The target was a lipoprotein from Bacteroidales.

Target sequence: MKKIFLAIAIAVMAMTTQSCLHGYEDYETTAVVEVVIPDSIELVQMQGTITLRNLSNGYKYSSSAFNLSSVQMDLMRGAYSLEAEGTLRFVNKKDKEKNKEVKYFRSSSDYVEITDHPTTIKAKLIFM

Starting nanobody, numbered sequentially along the chain: QVQLVESGGGLVQPGGSLRLSCAASGFTFRISNFAWFRQAPGKEREGVSWLFADDGSATYVDSVKDRFTISRHNANNTVYLQMNMLKPEDTAIYYCAAYVPIRGGNPGSWNAYWGQGTQVTVSS

In silico complex, binder last:
């Protein structure tokens, strides 16, 4: 009798600790921001900064750690604004001499929802 | 502790020249890429010039081509922007930027760093 009650109490305590940790995991996620590259170019380097600003509390998440055209950031689920700017170094696919060109890029979105794990955001180049 | 410190700005008449300097510290200068950006009052920041370490190439926006020259001096860890034939439209705060390879990160990953800027005013 006492050993059975102790085992139940331990199991209940373990379940409650999991519930506490579960709450934090439900609100945290990963955003993958992919800058959409025109089909007409071949990417050489993308160097810049992507910033996600939480619209509820104003906190900013920034990263410059591009993997090709994408940046990954860990953050809280919510609604964000997105700003990106930087340098796009590329080759025009029609250029048979493969000359490297450079353009300043920007991207912005007034509203993105980050709810899934992970959430992928496609950022369009607005002005090149 | 990456630092970029711009200097050399000032007031100059149209047609004049200025040489901006960007003293860099806290990272491996030789393998980093550099750029100059500028921000005029009431406008968004725009790129001006870029310098790439892999092939030594420099690139310029059309509005400053043939007037501005970006260069680097590895011995003193300094990037320069020589600005000739200055116009009132060149009035802005000029920022140095560095793109530093990330050690232990994804291949081809870079951190971006910015200086605090230096004011250039072109006025008669």

The structures and binding effects described here were all predicted by computation, and none was measured in a laboratory.

## Positions 54 and 108

With aspartate 54 to threonine and glycine 108 to alanine applied, predicted binding was greatly reduced. In the starting template, Asp54 in CDR2 formed a salt bridge with the target's Arg89, while Gly108 in CDR3 only grazed target Phe66. The mutant could not be placed reliably on the target. Losing the charge was a plausible cause, but the two substitutions were not separated.

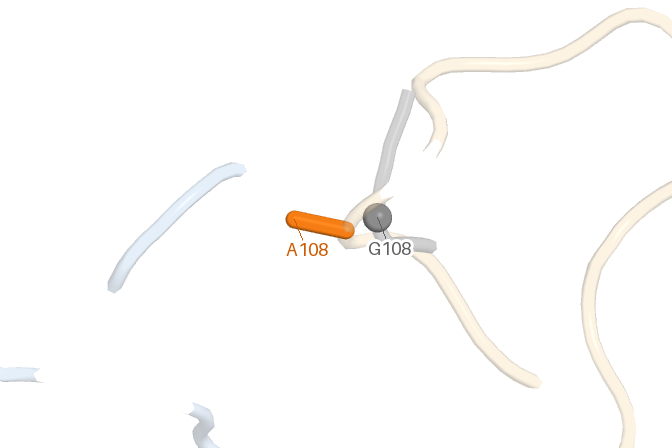
Glycine 108 to alanine on the earlier pose, with old side chains gray, new ones orange and target residues blue, though none is near enough to appear here. Here and below, any dashes link polar atoms that lie close in one sampled model; the description keeps to bonds found in a majority of the models.

## Glutamate at 52

Phenylalanine 52 to glutamate made computed binding deteriorate sharply relative to the template. Phe52 in CDR2 had rested against the target's Arg89 and Val102, and no dependable complex emerged without it. Even beside an arginine, a negative charge apparently could not replace a flat, nonpolar ring.

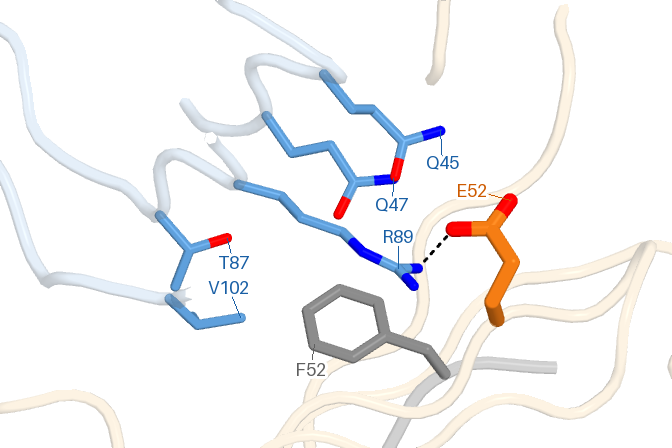
Phenylalanine 52 to glutamate, with target Gln45, Gln47, Thr87, Arg89 and Val102.

## Leucine at 54

The aspartate 54 to leucine mutant looked like a big step backward in the predictions. Leucine is similar in size but cannot form the salt bridge to target Arg89, and the binding mode became uncertain. Together with the threonine mutant, this suggested that the charge mattered.

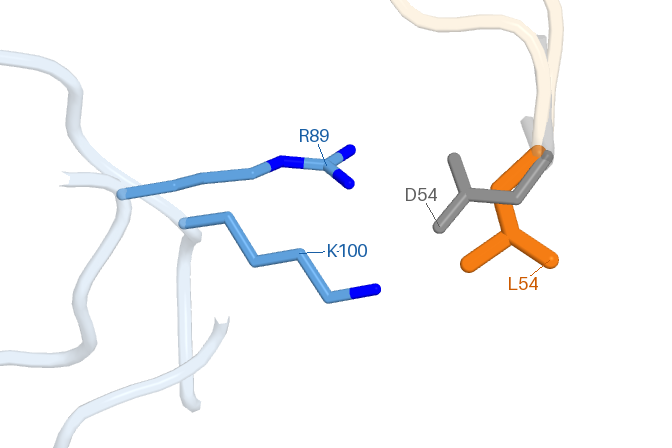
Aspartate 54 to leucine on the earlier pose, with target Arg89 and Lys100.

## Proline at 56

With glycine 56 to proline, modelled binding improved greatly. Neither residue kept a steady hold on the target, so direct contacts did not explain the gain. Proline restricts the backbone and may have steadied CDR2 in a useful shape.

Elsewhere, binder Phe52 gained packing against target Thr87, as did binder Trp114 against target Glu85. The binder's Arg45 lost its backbone hydrogen bonds to target Tyr104 and Arg106, and binder Asn106 left target Asn67. This mutant became the template.

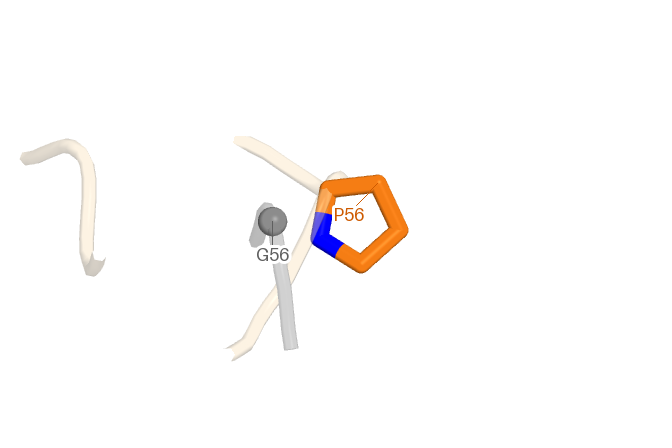
Glycine 56 to proline, with no target residue close enough to draw.

## Aspartate at 33

According to the model, asparagine 33 to aspartate likely enhanced binding. Asn33 in CDR1 had hydrogen-bonded to target Gln47, and Asp33 reached target Gln45 as well. A carboxylate is a good acceptor for glutamine amides, which may explain the gain. Binder Trp110 also settled against target Gln45, and binder Asn106 returned to target Asn67. The substitution was carried forward.

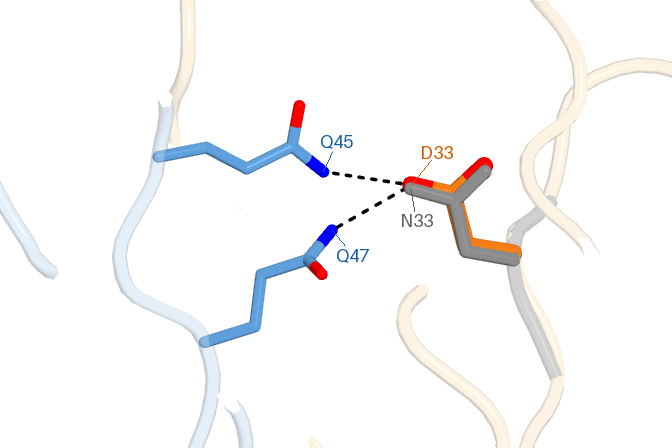
Asparagine 33 to aspartate, with target Gln45 and Gln47.

## Positions 110 and 112

When tryptophan 110 to aspartate and alanine 112 to tyrosine were introduced into CDR3, binding was predicted to improve. Trp110 had leaned on target Gln45 and Gln47, whereas Asp110 hydrogen-bonded to the backbone and side chain of target Ser64. Tyr112 kept alanine's contact with target Gly48 and its backbone bond to Ser64, and added packing against Gln47.

Binder Asn111 gained a backbone bond to Ser64 too. Binder Tyr99 left target Thr87 and bonded to Gln45, which binder Asp33 released. Neither substitution could be credited alone, and both entered the template.

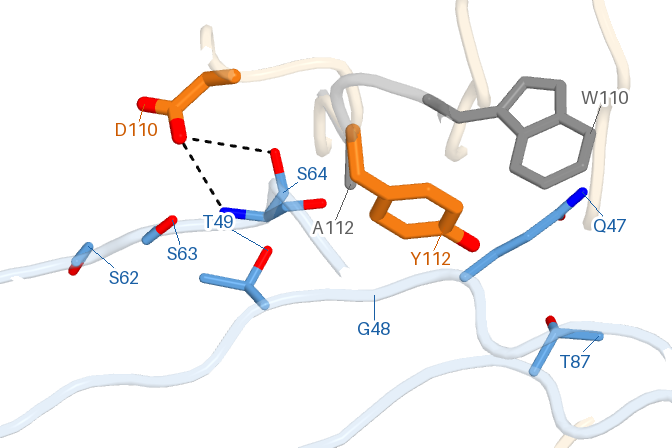
Tryptophan 110 to aspartate and alanine 112 to tyrosine, with the old binder laid onto the new pose near target Gln47, Gly48 and Ser64.

## Valine at 99

With tyrosine 99 to valine applied, expected binding was reduced. This CDR3 residue still touched target Gln47 but lost its hydrogen bond to target Gln45, and binder Asp110 lost a bond to target Ser64. Tyrosine's reach and hydroxyl group probably both helped.

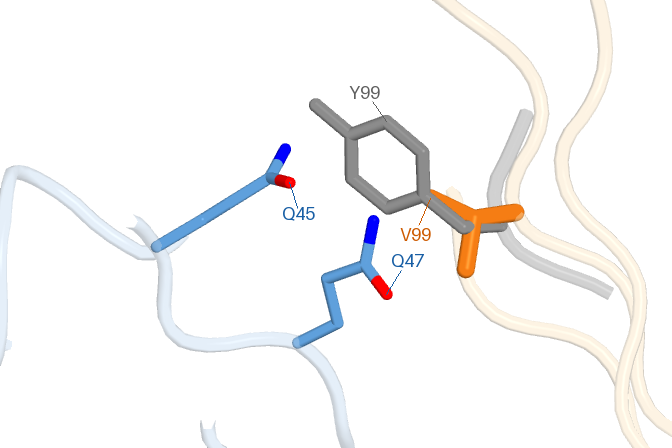
Tyrosine 99 to valine, with target Gln45 and Gln47.

## Positions 33 and 99

For aspartate 33 to valine plus tyrosine 99 to leucine, predicted binding fell far below the template's. No convincing docked arrangement remained. These nonpolar side chains could not reproduce the hydrogen bonds from Asp33 to target Gln47 and from Tyr99 to target Gln45, though each substitution's share of the damage was unknown.

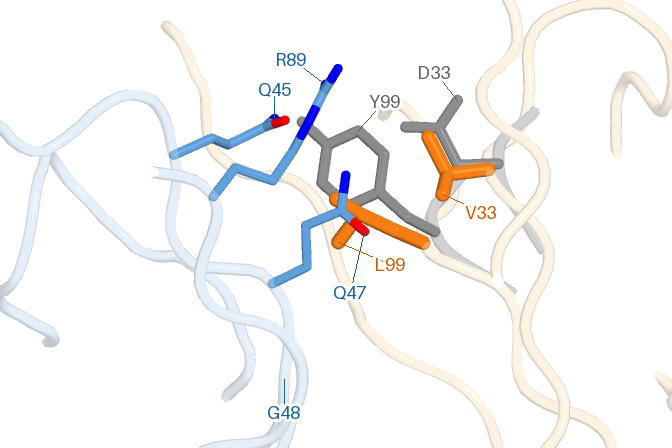
Aspartate 33 to valine and tyrosine 99 to leucine on the earlier pose, with target Gln45, Gln47, Gly48 and Arg89.

## Tyrosine at 52

The phenylalanine 52 to tyrosine mutant looked like a step backward in the model. The ring still met target Arg89 and Val102 but no longer target Thr87, suggesting that the added hydroxyl fitted poorly. Binder Glu46 gained contact with target Tyr104, while the losses included binder Trp50's contact with target Lys103.

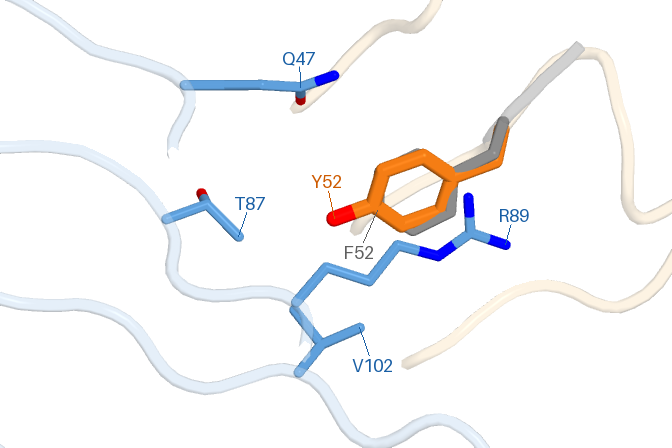
Phenylalanine 52 to tyrosine, with target Gln47, Thr87, Arg89 and Val102.

## Glycine at 35

With alanine 35 to glycine, computed binding weakened greatly. Ala35 in CDR1 had only brushed target Thr87, and glycine made no lasting contact. Yet binder Trp50 traded its hydrogen bond to Thr87 for one to target Gln47, and binder Phe52 lost its packing against Thr87. The small methyl group may have helped position these larger side chains.

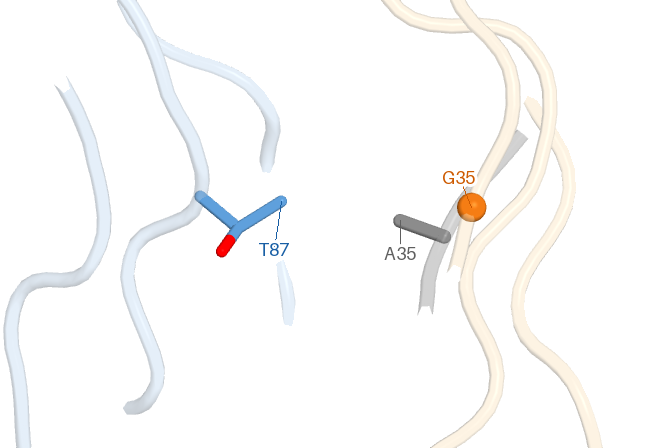
Alanine 35 to glycine, with target Thr87.

## Asparagine at 112

By the model's account, tyrosine 112 to asparagine likely diminished binding by a wide margin. Asn112 touched target Gly48 and hydrogen-bonded to its backbone, but lost tyrosine's packing against target Gln47 and backbone bond to target Ser64. New contacts elsewhere, including a bond from binder Asp110 to Gln47, apparently did not make up for the ring.

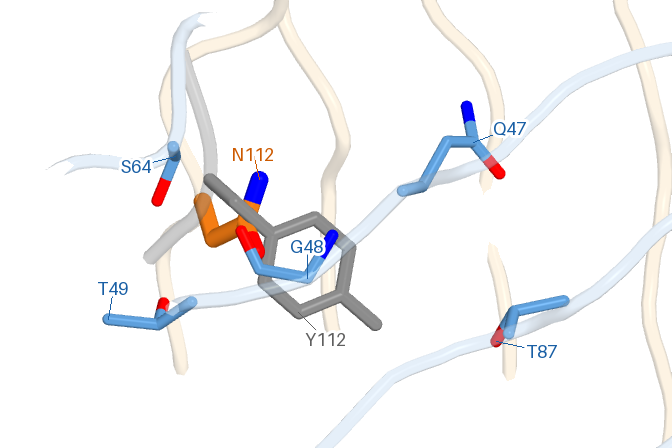
Tyrosine 112 to asparagine, with target Gln47, Gly48, Thr49, Ser64 and Thr87.

## Phenylalanine at 112

When tyrosine 112 to phenylalanine was introduced, predicted binding stayed about the same. Phe112 preserved the contacts with target Gln47, Gly48 and Ser64, although binder Trp114 slipped away from target Gly86. The ring therefore seemed to matter more than the hydroxyl. The template kept tyrosine.

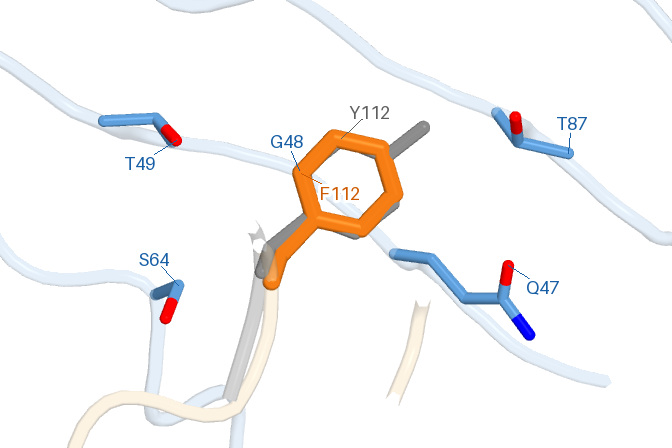
Tyrosine 112 to phenylalanine, with target Gln47, Gly48, Thr49, Ser64 and Thr87.

## Lysine at 112

With tyrosine 112 to lysine applied, modelled binding was severely reduced. The mutant had no trustworthy placement on the target. A flexible, charged chain was presumably a poor replacement for a ring lying against target Gln47 and Gly48.

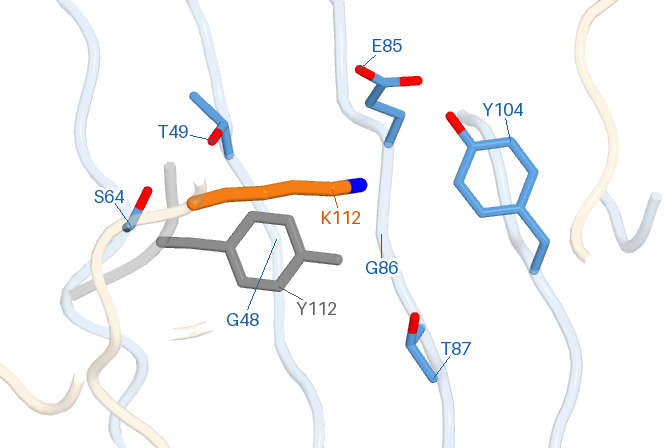
Tyrosine 112 to lysine, with target residues including Gly48, Ser64 and Glu85.

## Positions 56 and 110

Proline 56 to aspartate with aspartate 110 to tyrosine made predicted binding deteriorate markedly against the template. Position 56 still had no steady partner, and Tyr110 only skimmed the surface where aspartate had hydrogen-bonded to target Ser64. The binder shifted, its Asp55 gaining a salt bridge to target Arg89 while its Phe52 left target Thr87. Lost loop rigidity, lost hydrogen bonds or both could have been responsible.

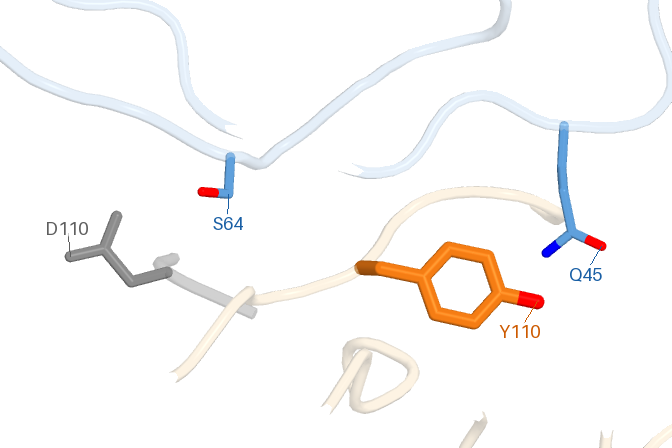
Aspartate 110 to tyrosine, with the old binder laid onto the new pose beside target Gln45 and Ser64.

## Serine at 33

Honestly, the aspartate 33 to serine mutant looked like a major setback for predicted binding. Ser33 scarcely reached target Gln47 and lost the hydrogen bond to it, and binder Tyr99 lost its bond to target Gln45. Since both asparagine and aspartate had bonded to Gln47, serine was probably too short.

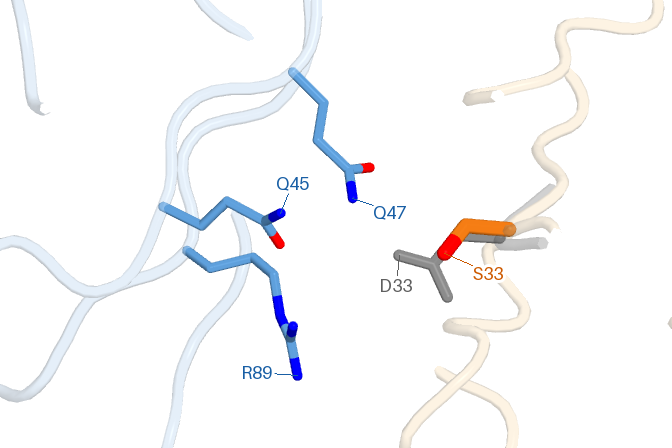
Aspartate 33 to serine, with target Gln45, Gln47 and Arg89.

## Lysine at 50

With tryptophan 50 to lysine, computed binding weakened sharply. This CDR2 residue kept its contacts with target Thr87 and added a hydrogen bond to target Gln47, but no longer covered target Val102 and Lys103. Binder Phe52, Tyr99 and Asp110 also lost contacts. Tryptophan's broad surface seemed worth more than the extra polar interaction.

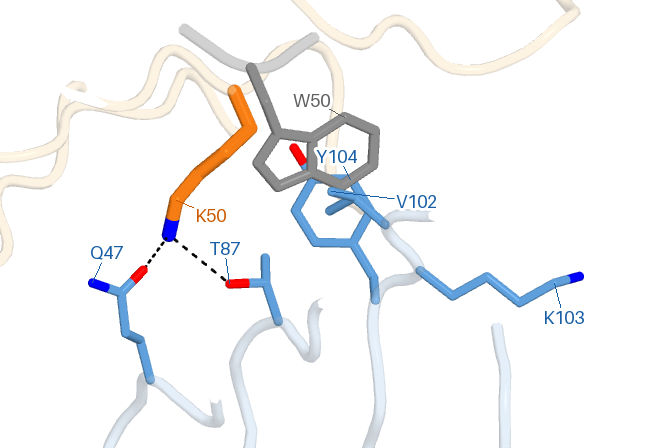
Tryptophan 50 to lysine, with target Gln47, Thr87, Val102, Lys103 and Tyr104.

## Valine at 109

From what the model said, serine 109 to valine likely had little effect on binding. Both residues merely grazed target Ala65, suggesting that this CDR3 position was peripheral. The template kept serine.

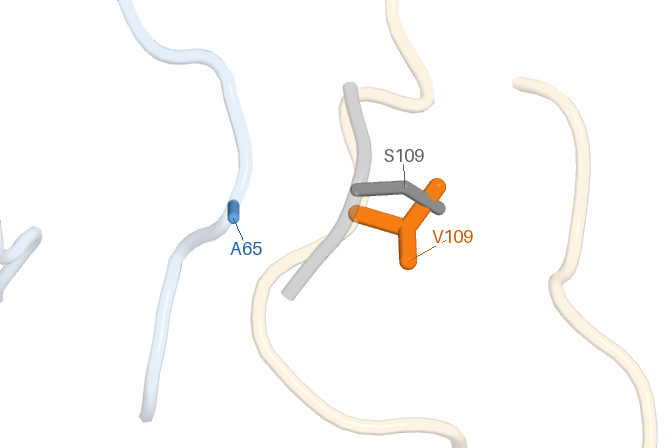
Serine 109 to valine, with target Ala65.

## The resulting design

The best design combined asparagine 33 to aspartate, glycine 56 to proline, tryptophan 110 to aspartate and alanine 112 to tyrosine. It was predicted to bind far better than the starting nanobody, with a confidently modelled interface.

Final sequence: QVQLVESGGGLVQPGGSLRLSCAASGFTFRISDFAWFRQAPGKEREGVSWLFADDPSATYVDSVKDRFTISRHNANNTVYLQMNMLKPEDTAIYYCAAYVPIRGGNPGSDNYYWGQGTQVTVSS

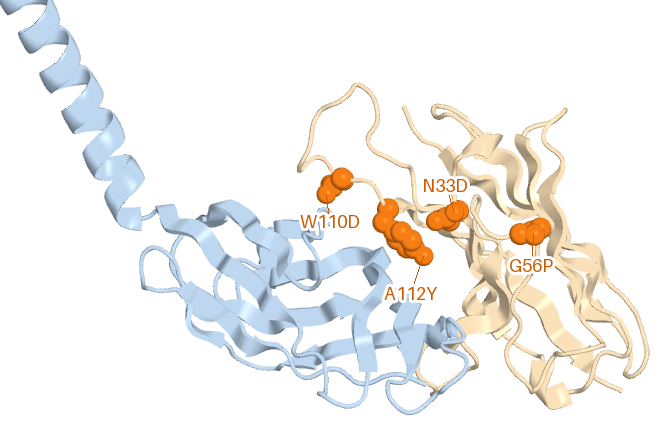
The whole final complex, with the target pale blue, the binder pale orange and side chains that differ from the start as orange spheres.

## What this target wants

In CDR2, the predictions favored Trp50 and Phe52 over the target's Thr87 and Val102, an acidic residue at 54 facing target Arg89, and proline at 56, probably for loop shape. Around target Gln45 and Gln47, they favored hydrogen-bonding side chains with enough reach, namely the binder's Asp33 and Tyr99. Binder position 112 did best with an aromatic ring against target Gln47 and Gly48. Binder Asp110 bonded to target Ser64, although its contribution was never isolated.

The binder's framework supplied further contacts that no mutant tested: Phe37 against target Tyr104, Trp114 against target Glu85 and Gly86, and salt bridges from Glu44 to target Arg106 and from Arg45 to target Glu85.

The predictions argued against replacing the binder's rings at 50, 52 or 112 with charged side chains, adding a hydroxyl at 52, removing the charge at 54, or shortening residues 33 and 99. They also favored keeping Ala35, however lightly it touched the target.